Designing a nanobody against YtxJ

The target is YtxJ, a bacillithiol system redox-active protein from Bacteroidota. Its sequence, possibly a single domain, is: MKDWTSLNQISQIDDIKAVQGYSLIFKHSTRCSISMMAKRTFERYWDVIPDRVSLYFLDLINHRDISAYIAETFHVHHESPQILLIKDGECILDASHGDISADEVAEVINA

The binder, a 121-residue nanobody, starts as: QVQLQESGGGLVQAGGSLRLSCTYSGQTSGLLAMGWFRQAPGKERETVATIFLRNGVTQYADAVKGRFTISRDNAKDTVYLEMNSLKPEDTAVYYCASFDGEGDDDYEFNWGQGTQVTVSS

The two are predicted to dock like this:
């Protein structure tokens, strides 16, 4: 039932910054097996994340400008793969590589 | 540069088990993850299992989940792939690779030379 909204325009980052509520950004490389496995594993277990969380997917290979803008906007050093959990325009959780966990995202939201 | 050596491949009957080993050496201080990959004849290389070295987190391809286990032995600088309930479709060359977190592309991994696994029916 959950599905990604693709990030393909810089203005979408401005929209995420301005919204009240939760947004999750997943930075992904389509040329990296570590990133592909992390994304699949995240999707396998993501039912624990409340439906009110907006889910965004970034294809890094085709959108390096958006990736750089995310890092600048939310003050989180770029890594790949990487998630950022945004609450009310501020990044409250970032995780990369083997630290990416849908359970942790849900725990932070429900804390 | 990290150097990787795989071993443990061979011929086994369906339902059988094998353990692959990947010994790593060289400049290993920057390693973040290790993985097992496989390539069957005429097919593209696919991910089998990965392990993140800092906290031991493992990830598995759906096709091998519940049958294969990736693990490590820090004393021997070795990562293992324990393969149980083997099927003919598991037949492939298995590669070990290492990831240091600096790139976005599998090309930037350090790759072993591969070890053949053949599962007969």

The site on the target spans helices bearing S33, I34, M37, R44 and R64, and loops bearing S29, R31, C32 and H97 to D99. Numbering is sequential along each chain, with no antibody scheme, and all substitutions are in the binder. Structures and outcomes alike come from comparing computed models, and nothing is measured.

1. Problem: In the model, do F99V and F109W tighten or loosen the complex? Solution: They loosen it. In the starting design, our current lead, both CDR3 phenylalanines rest on target I34, with F99 also reaching target H97 and F109 target C32. The variant cannot be placed reliably, so its contacts are unknown.

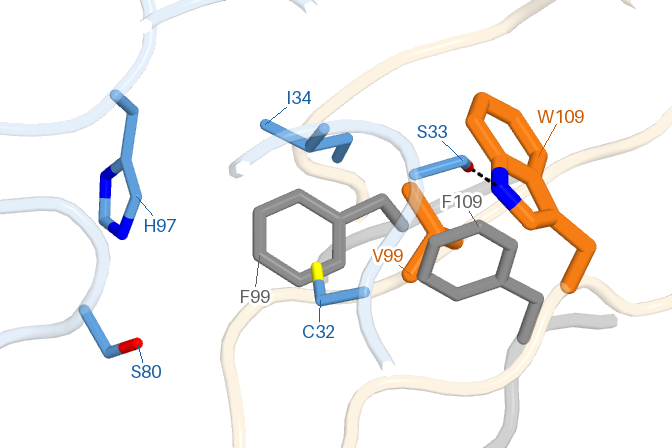
F99V and F109W near target C32, I34 and H97, with old side chains gray, new ones orange and target residues blue. These views use one predicted model apiece and draw its polar contacts as dashes; only those that persist from model to model count as bonds in the text.

2. Problem: Can we order D105E with D106Y without worrying about losing binding? Solution: No, predicted binding drops sharply. Binder D105 lies against target R31, while D106 hydrogen-bonds to target S33 and the R31 backbone. No dependable pose emerges; tyrosine may be too bulky for this polar niche.

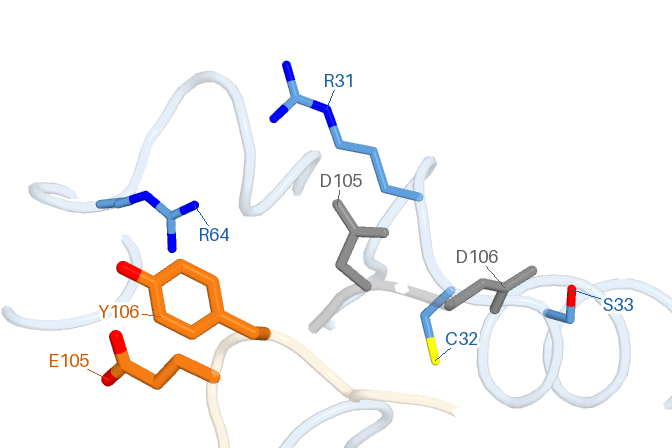
D105E and D106Y, overlaid on the earlier pose, near target R31, C32 and S33.

3. Problem: Would you keep or drop the variant with D105L and D106N? Solution: Drop it; predicted binding suffers badly, and the pose is uncertain. Asparagine keeps roughly the shape of aspartate, but the pair removes negative charge beside target R31 and S33, a plausible cost.

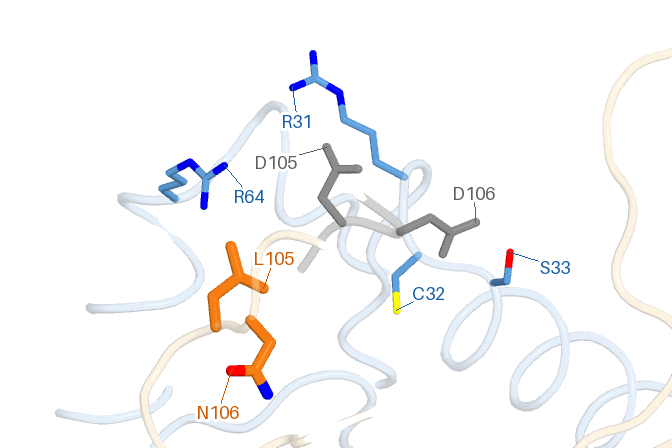
D105L and D106N, overlaid on the earlier pose, near target R31, C32 and S33.

4. Problem: May I ask whether F52M with D104G is bad news for binding? Solution: Yes, very bad news in the model, which finds no convincing placement. The binder gives up both a ring against target H97 and G98 and the acid paired with target R64. Either loss could matter.

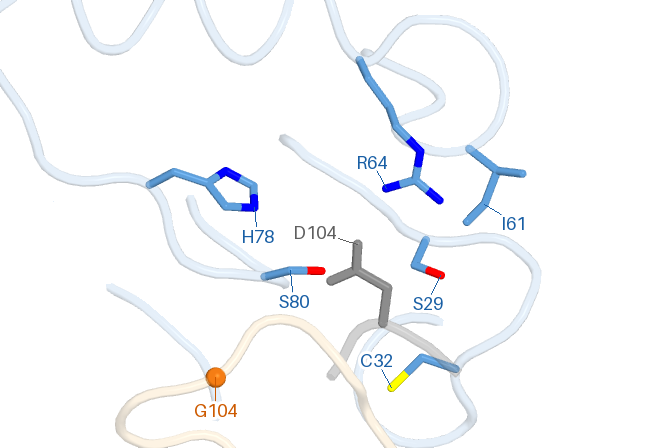
D104G, overlaid on the earlier pose, near target S29 and R64.

5. Problem: How does F99L with D104R compare with the current lead? Solution: It is predicted to underperform by far. Leucine replaces the ring on target I34, and arginine puts a positive charge where an acid meets target R64. Repulsion is a reasonable guess, though there is no trustworthy pose to inspect.

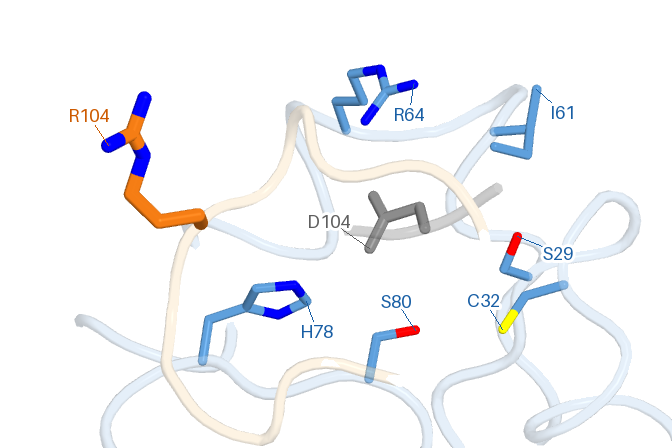
D104R, overlaid on the earlier pose, near target S29 and R64.

6. Problem: Is binding gained or reduced with F109Y? Solution: Reduced, the model predicts. Binder F109 sits against target C32 and I34, and adding just a hydroxyl leaves the docking uncertain. This nonpolar patch may offer a polar group no partner.

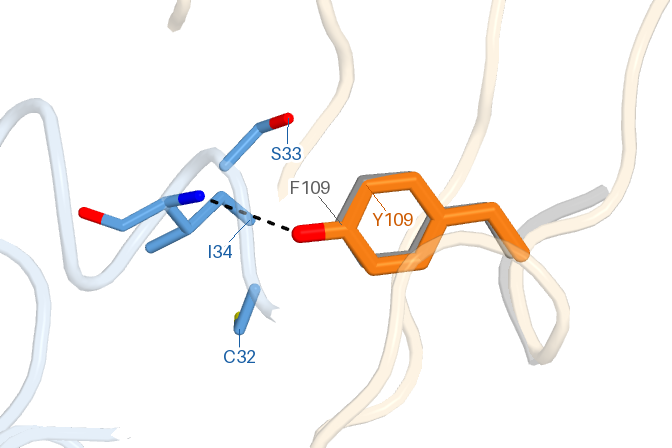
F109Y near target C32, S33 and I34.

7. Problem: Does F52Y tighten or loosen the modelled complex? Solution: It tightens it, and this variant becomes the current lead. The CDR2 ring keeps target H97 and G98 and now reaches I34. Binder Q59 gains target T41 and binder Y60 a backbone hydrogen bond with target R44, while binder T47 loses its bond to target S33 and F99 its contact with target H97. The longer side chain may seat the binder a little differently.

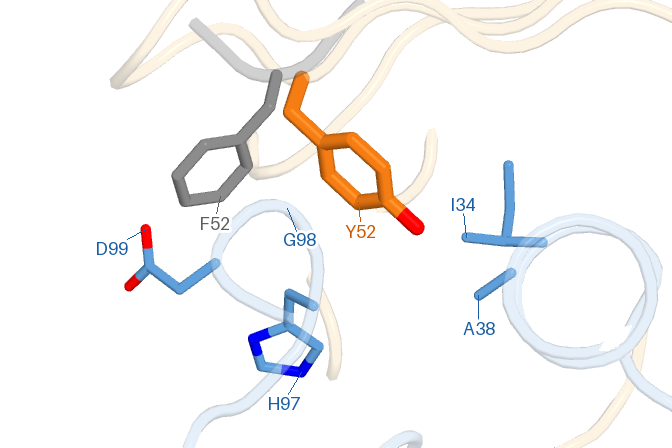
F52Y near target I34, H97 and G98.

8. Problem: Can we order N55H with D104R without risking binding? Solution: No, binding is expected to fall steeply, and no reliable pose appears. In the current lead, N55 hydrogen-bonds to target G98 and D99. Disturbing those bonds may hurt, as may again setting arginine against target R64.

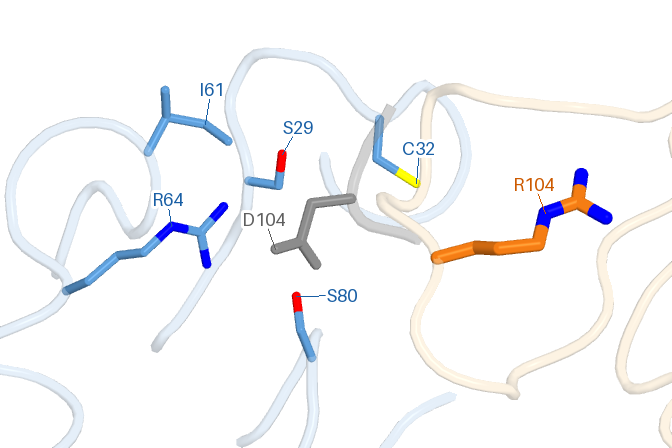
D104R, overlaid on the earlier pose, near target S29, I61 and R64.

9. Problem: Would you keep or drop A33R with Y52W? Solution: Drop it; modelled binding suffers greatly. Binder A33 only grazes target I34, which Y52 also contacts. Enlarging both may crowd that spot, but the placement is too doubtful to tell.

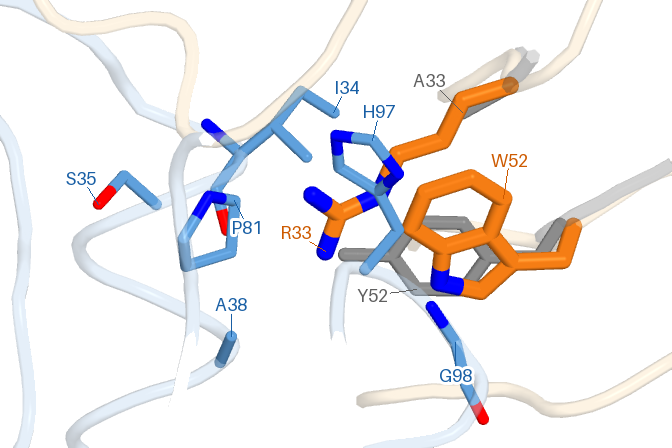
A33R and Y52W, overlaid on the earlier pose, near target I34, H97 and G98.

10. Problem: Is D106S, if I may ask, bad news for binding? Solution: Yes, the predicted loss is large, with no settled pose. This substitution isolates binder D106. Serine is shorter and uncharged, so it probably cannot reproduce the hydrogen bonds that aspartate makes with the side chain and backbone of target S33.

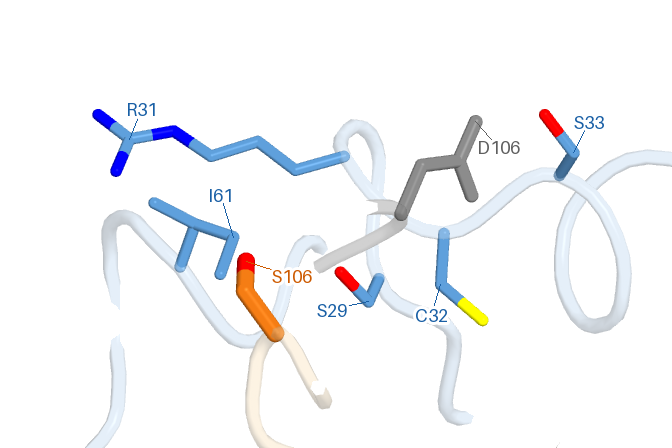
D106S, overlaid on the earlier pose, near target R31, C32 and S33.

11. Problem: How does G103M with D104E compare with the current lead? Solution: It is predicted to outperform it, and takes its place. Binder E104 keeps the salt bridge with target R64 and the backbone hydrogen bond with S29. M103 brushes target C32, where glycine has no steady contact, while binder N55 loses its bond to target G98. Added nonpolar surface or the longer acid could explain the gain.

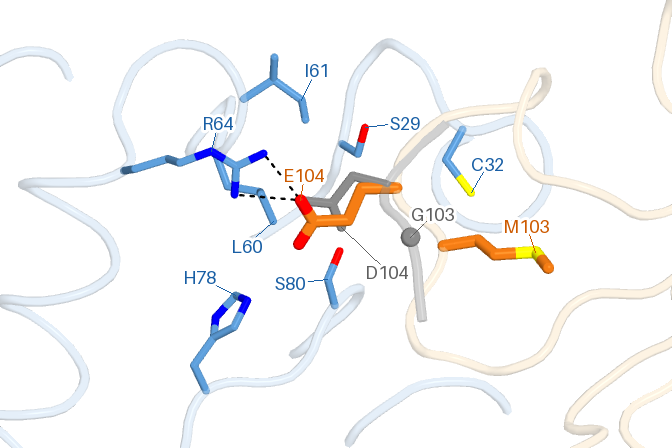
G103M and D104E near target S29, C32 and R64.

12. Problem: Is binding gained or reduced with L53M and G101P? Solution: Greatly reduced, by prediction. Binder position 53 has no steady contact either way, while P101 presses on target H97, which glycine only skims. Binder L32, Y52 and Q59 lose target H97, I34 and T41 respectively, although binder F37 and T47 gain contacts. Rigid proline may distort CDR3.

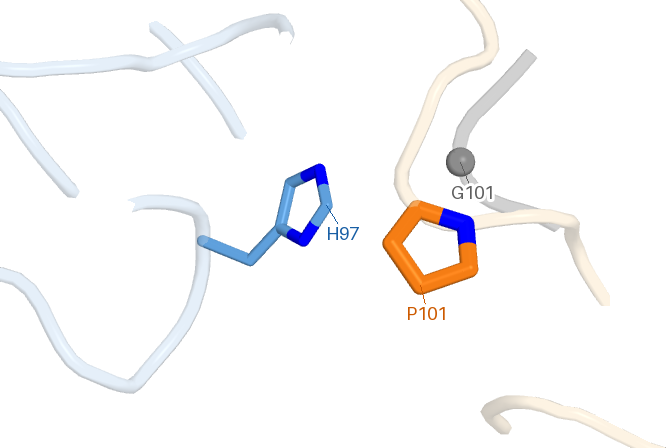
G101P near target H97.

13. Problem: Do Y52S and F109Y tighten or loosen the modelled complex? Solution: They loosen it greatly. Serine gives up the ring's contacts with target I34, H97 and G98, and Y109 keeps target I34 but loses C32. New contacts, including a salt bridge from binder R54 to target E79, apparently cannot compensate.

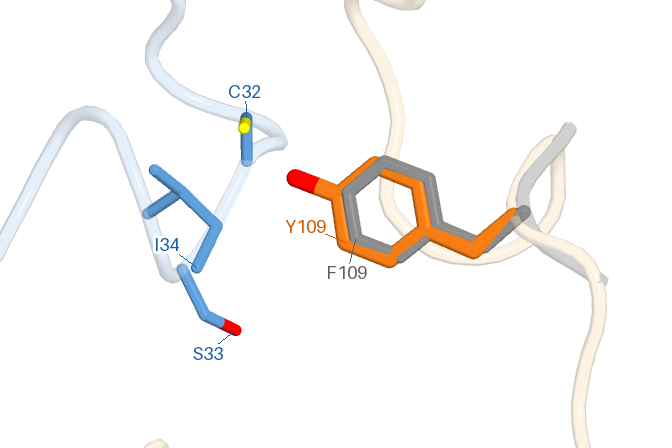
F109Y near target C32 and I34, with the old binder overlaid on the new pose.

14. Problem: Can we order F99L with D105T without fear of losing binding? Solution: Yes, predicted binding holds about steady, and the current lead stays. L99 still meets target I34, and T105 target R31. This suggests that the losses in variants 2, 3 and 5 owe more to binder positions 106 and 104.

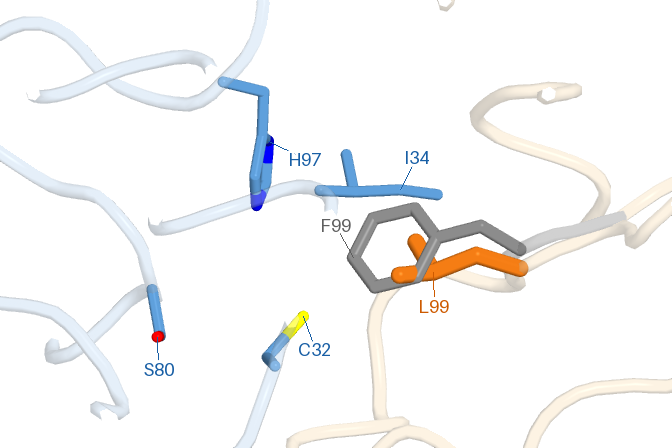
F99L near target I34 and H97.

15. Problem: Would you keep or drop Y52V with F109W? Solution: Drop it; computed binding suffers heavily, and the pose is unresolved. Valine probably cannot span target I34, H97 and G98 as tyrosine does, and tryptophan may be too large beside target C32.

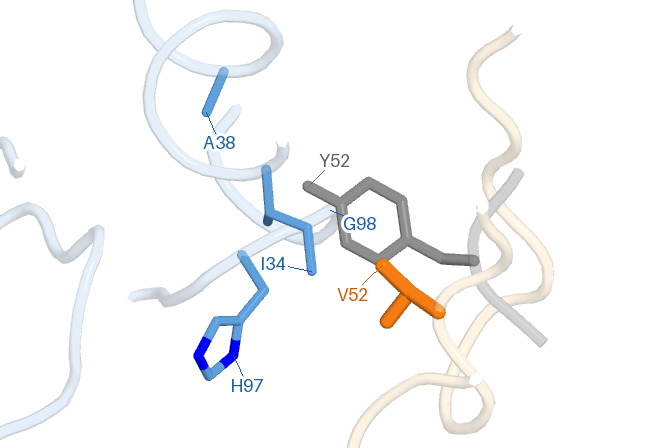
Y52V near target I34, H97 and G98.

16. Problem: Might I ask whether L32V with Y52S is bad news? Solution: Yes, predicted binding falls. Binder V32 scarcely reaches target H97, which leucine rests against, and S52 again has no steady contact. Both substitutions shorten side chains around that histidine, probably leaving it poorly covered.

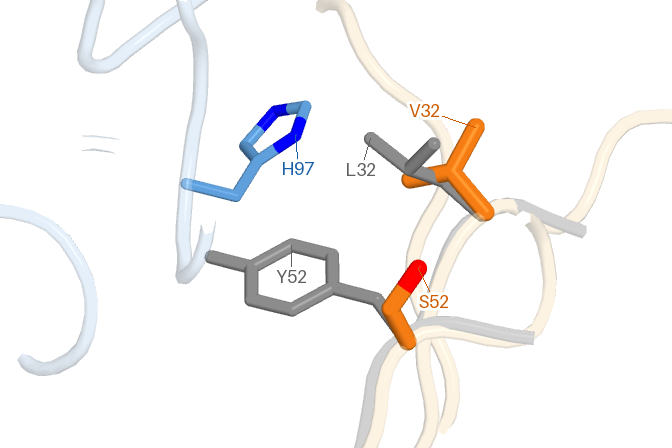
L32V and Y52S near target H97, with the old binder overlaid on the new pose.

17. Problem: How does Q59L compare with the current lead? Solution: It is predicted to underperform. Leucine keeps glutamine's contacts with target M37 and T41 and adds A38, so the contacts do not explain the loss.

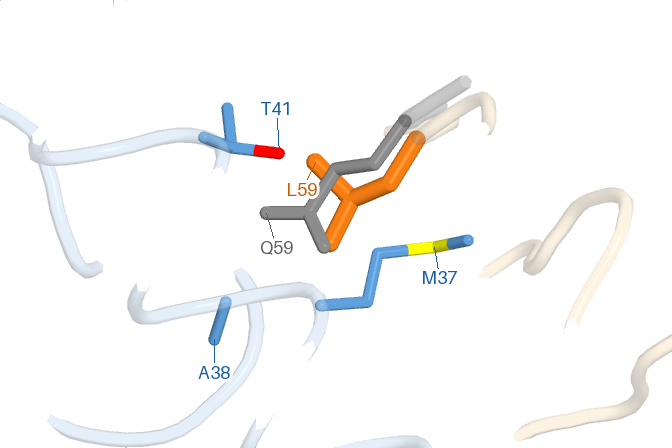
Q59L near target M37, A38 and T41.

18. Problem: Is binding gained or reduced with M34V and F99A? Solution: Gained in the model, making this the current lead. Binder position 34 has no steady contact before or after, and A99 only grazes target I34. Yet binder A33 and F37 now close onto I34, and M103 onto target C32. Removing the ring may let these residues settle, though M34V could contribute indirectly.

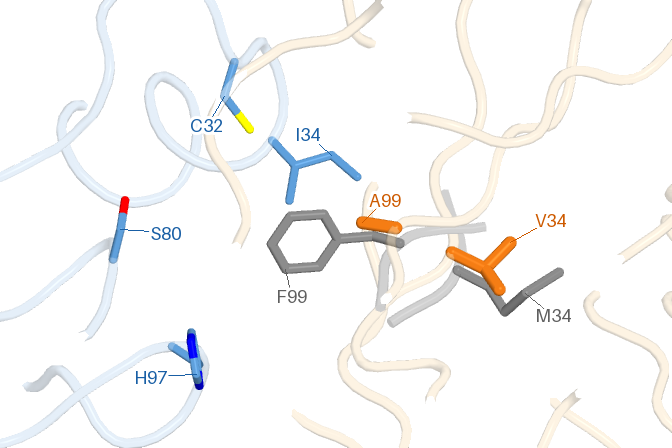
M34V and F99A near target C32, I34 and H97.

19. Problem: Does D106G tighten or loosen the modelled complex? Solution: It loosens it severely. Glycine makes only glancing contacts, and the hydrogen bonds with target R31 and S33 vanish. Binder D105 leaves target R31 for a salt bridge with R64, which seems a poor exchange for that network.

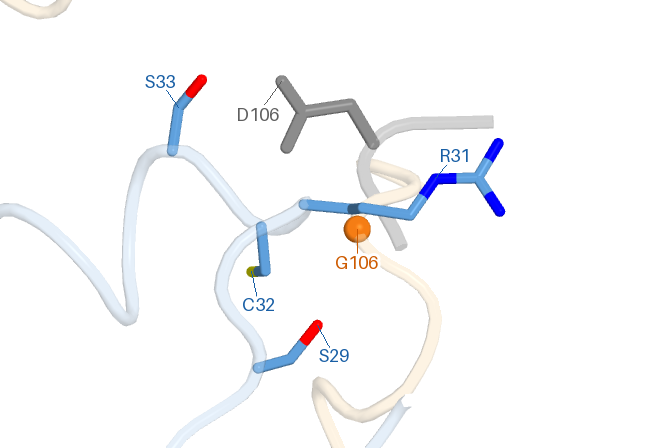
D106G near target R31, C32 and S33.

The best design is variant 18, which carries M34V, F52Y, F99A, G103M and D104E. It has a confidently modelled interface and is predicted to bind far better than the start: QVQLQESGGGLVQAGGSLRLSCTYSGQTSGLLAVGWFRQAPGKERETVATIYLRNGVTQYADAVKGRFTISRDNAKDTVYLEMNSLKPEDTAVYYCASADGEMEDDYEFNWGQGTQVTVSS

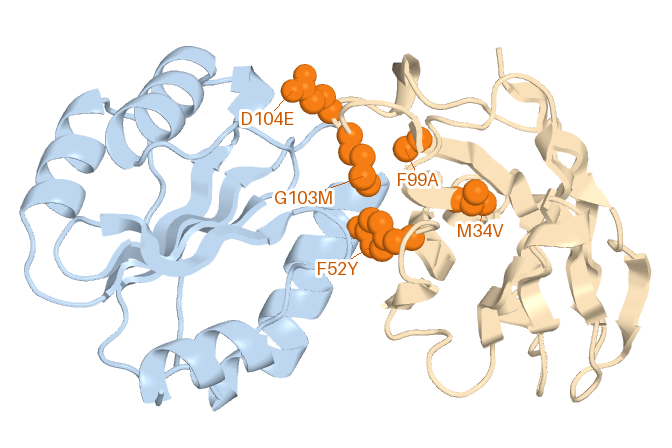
The final complex, with the target pale blue, the binder pale orange and side chains that differ from the start as orange spheres.

What, then, does this target want? The predictions favor aspartate at binder position 106, hydrogen-bonded to target R31 and S33, and an acid at 104 facing target R64. They favor tyrosine at binder 52 against target H97 and G98, phenylalanine at 109 against target C32 and I34, and glutamine over leucine at 59. Binder M103 and A99 belong to improved variants, though neither is tested alone, and 105 tolerates threonine. Binder R54 and D62 form salt bridges with target D99 and R44 but are never varied.

The predictions disfavor replacing binder D106, removing or reversing the charge at 104, shrinking the side chain at 52 and enlarging the one at 109. Proline at 101 and added bulk at 33 and 52 also look risky, though, as with the losses at 52 and 104, the evidence comes only from paired substitutions.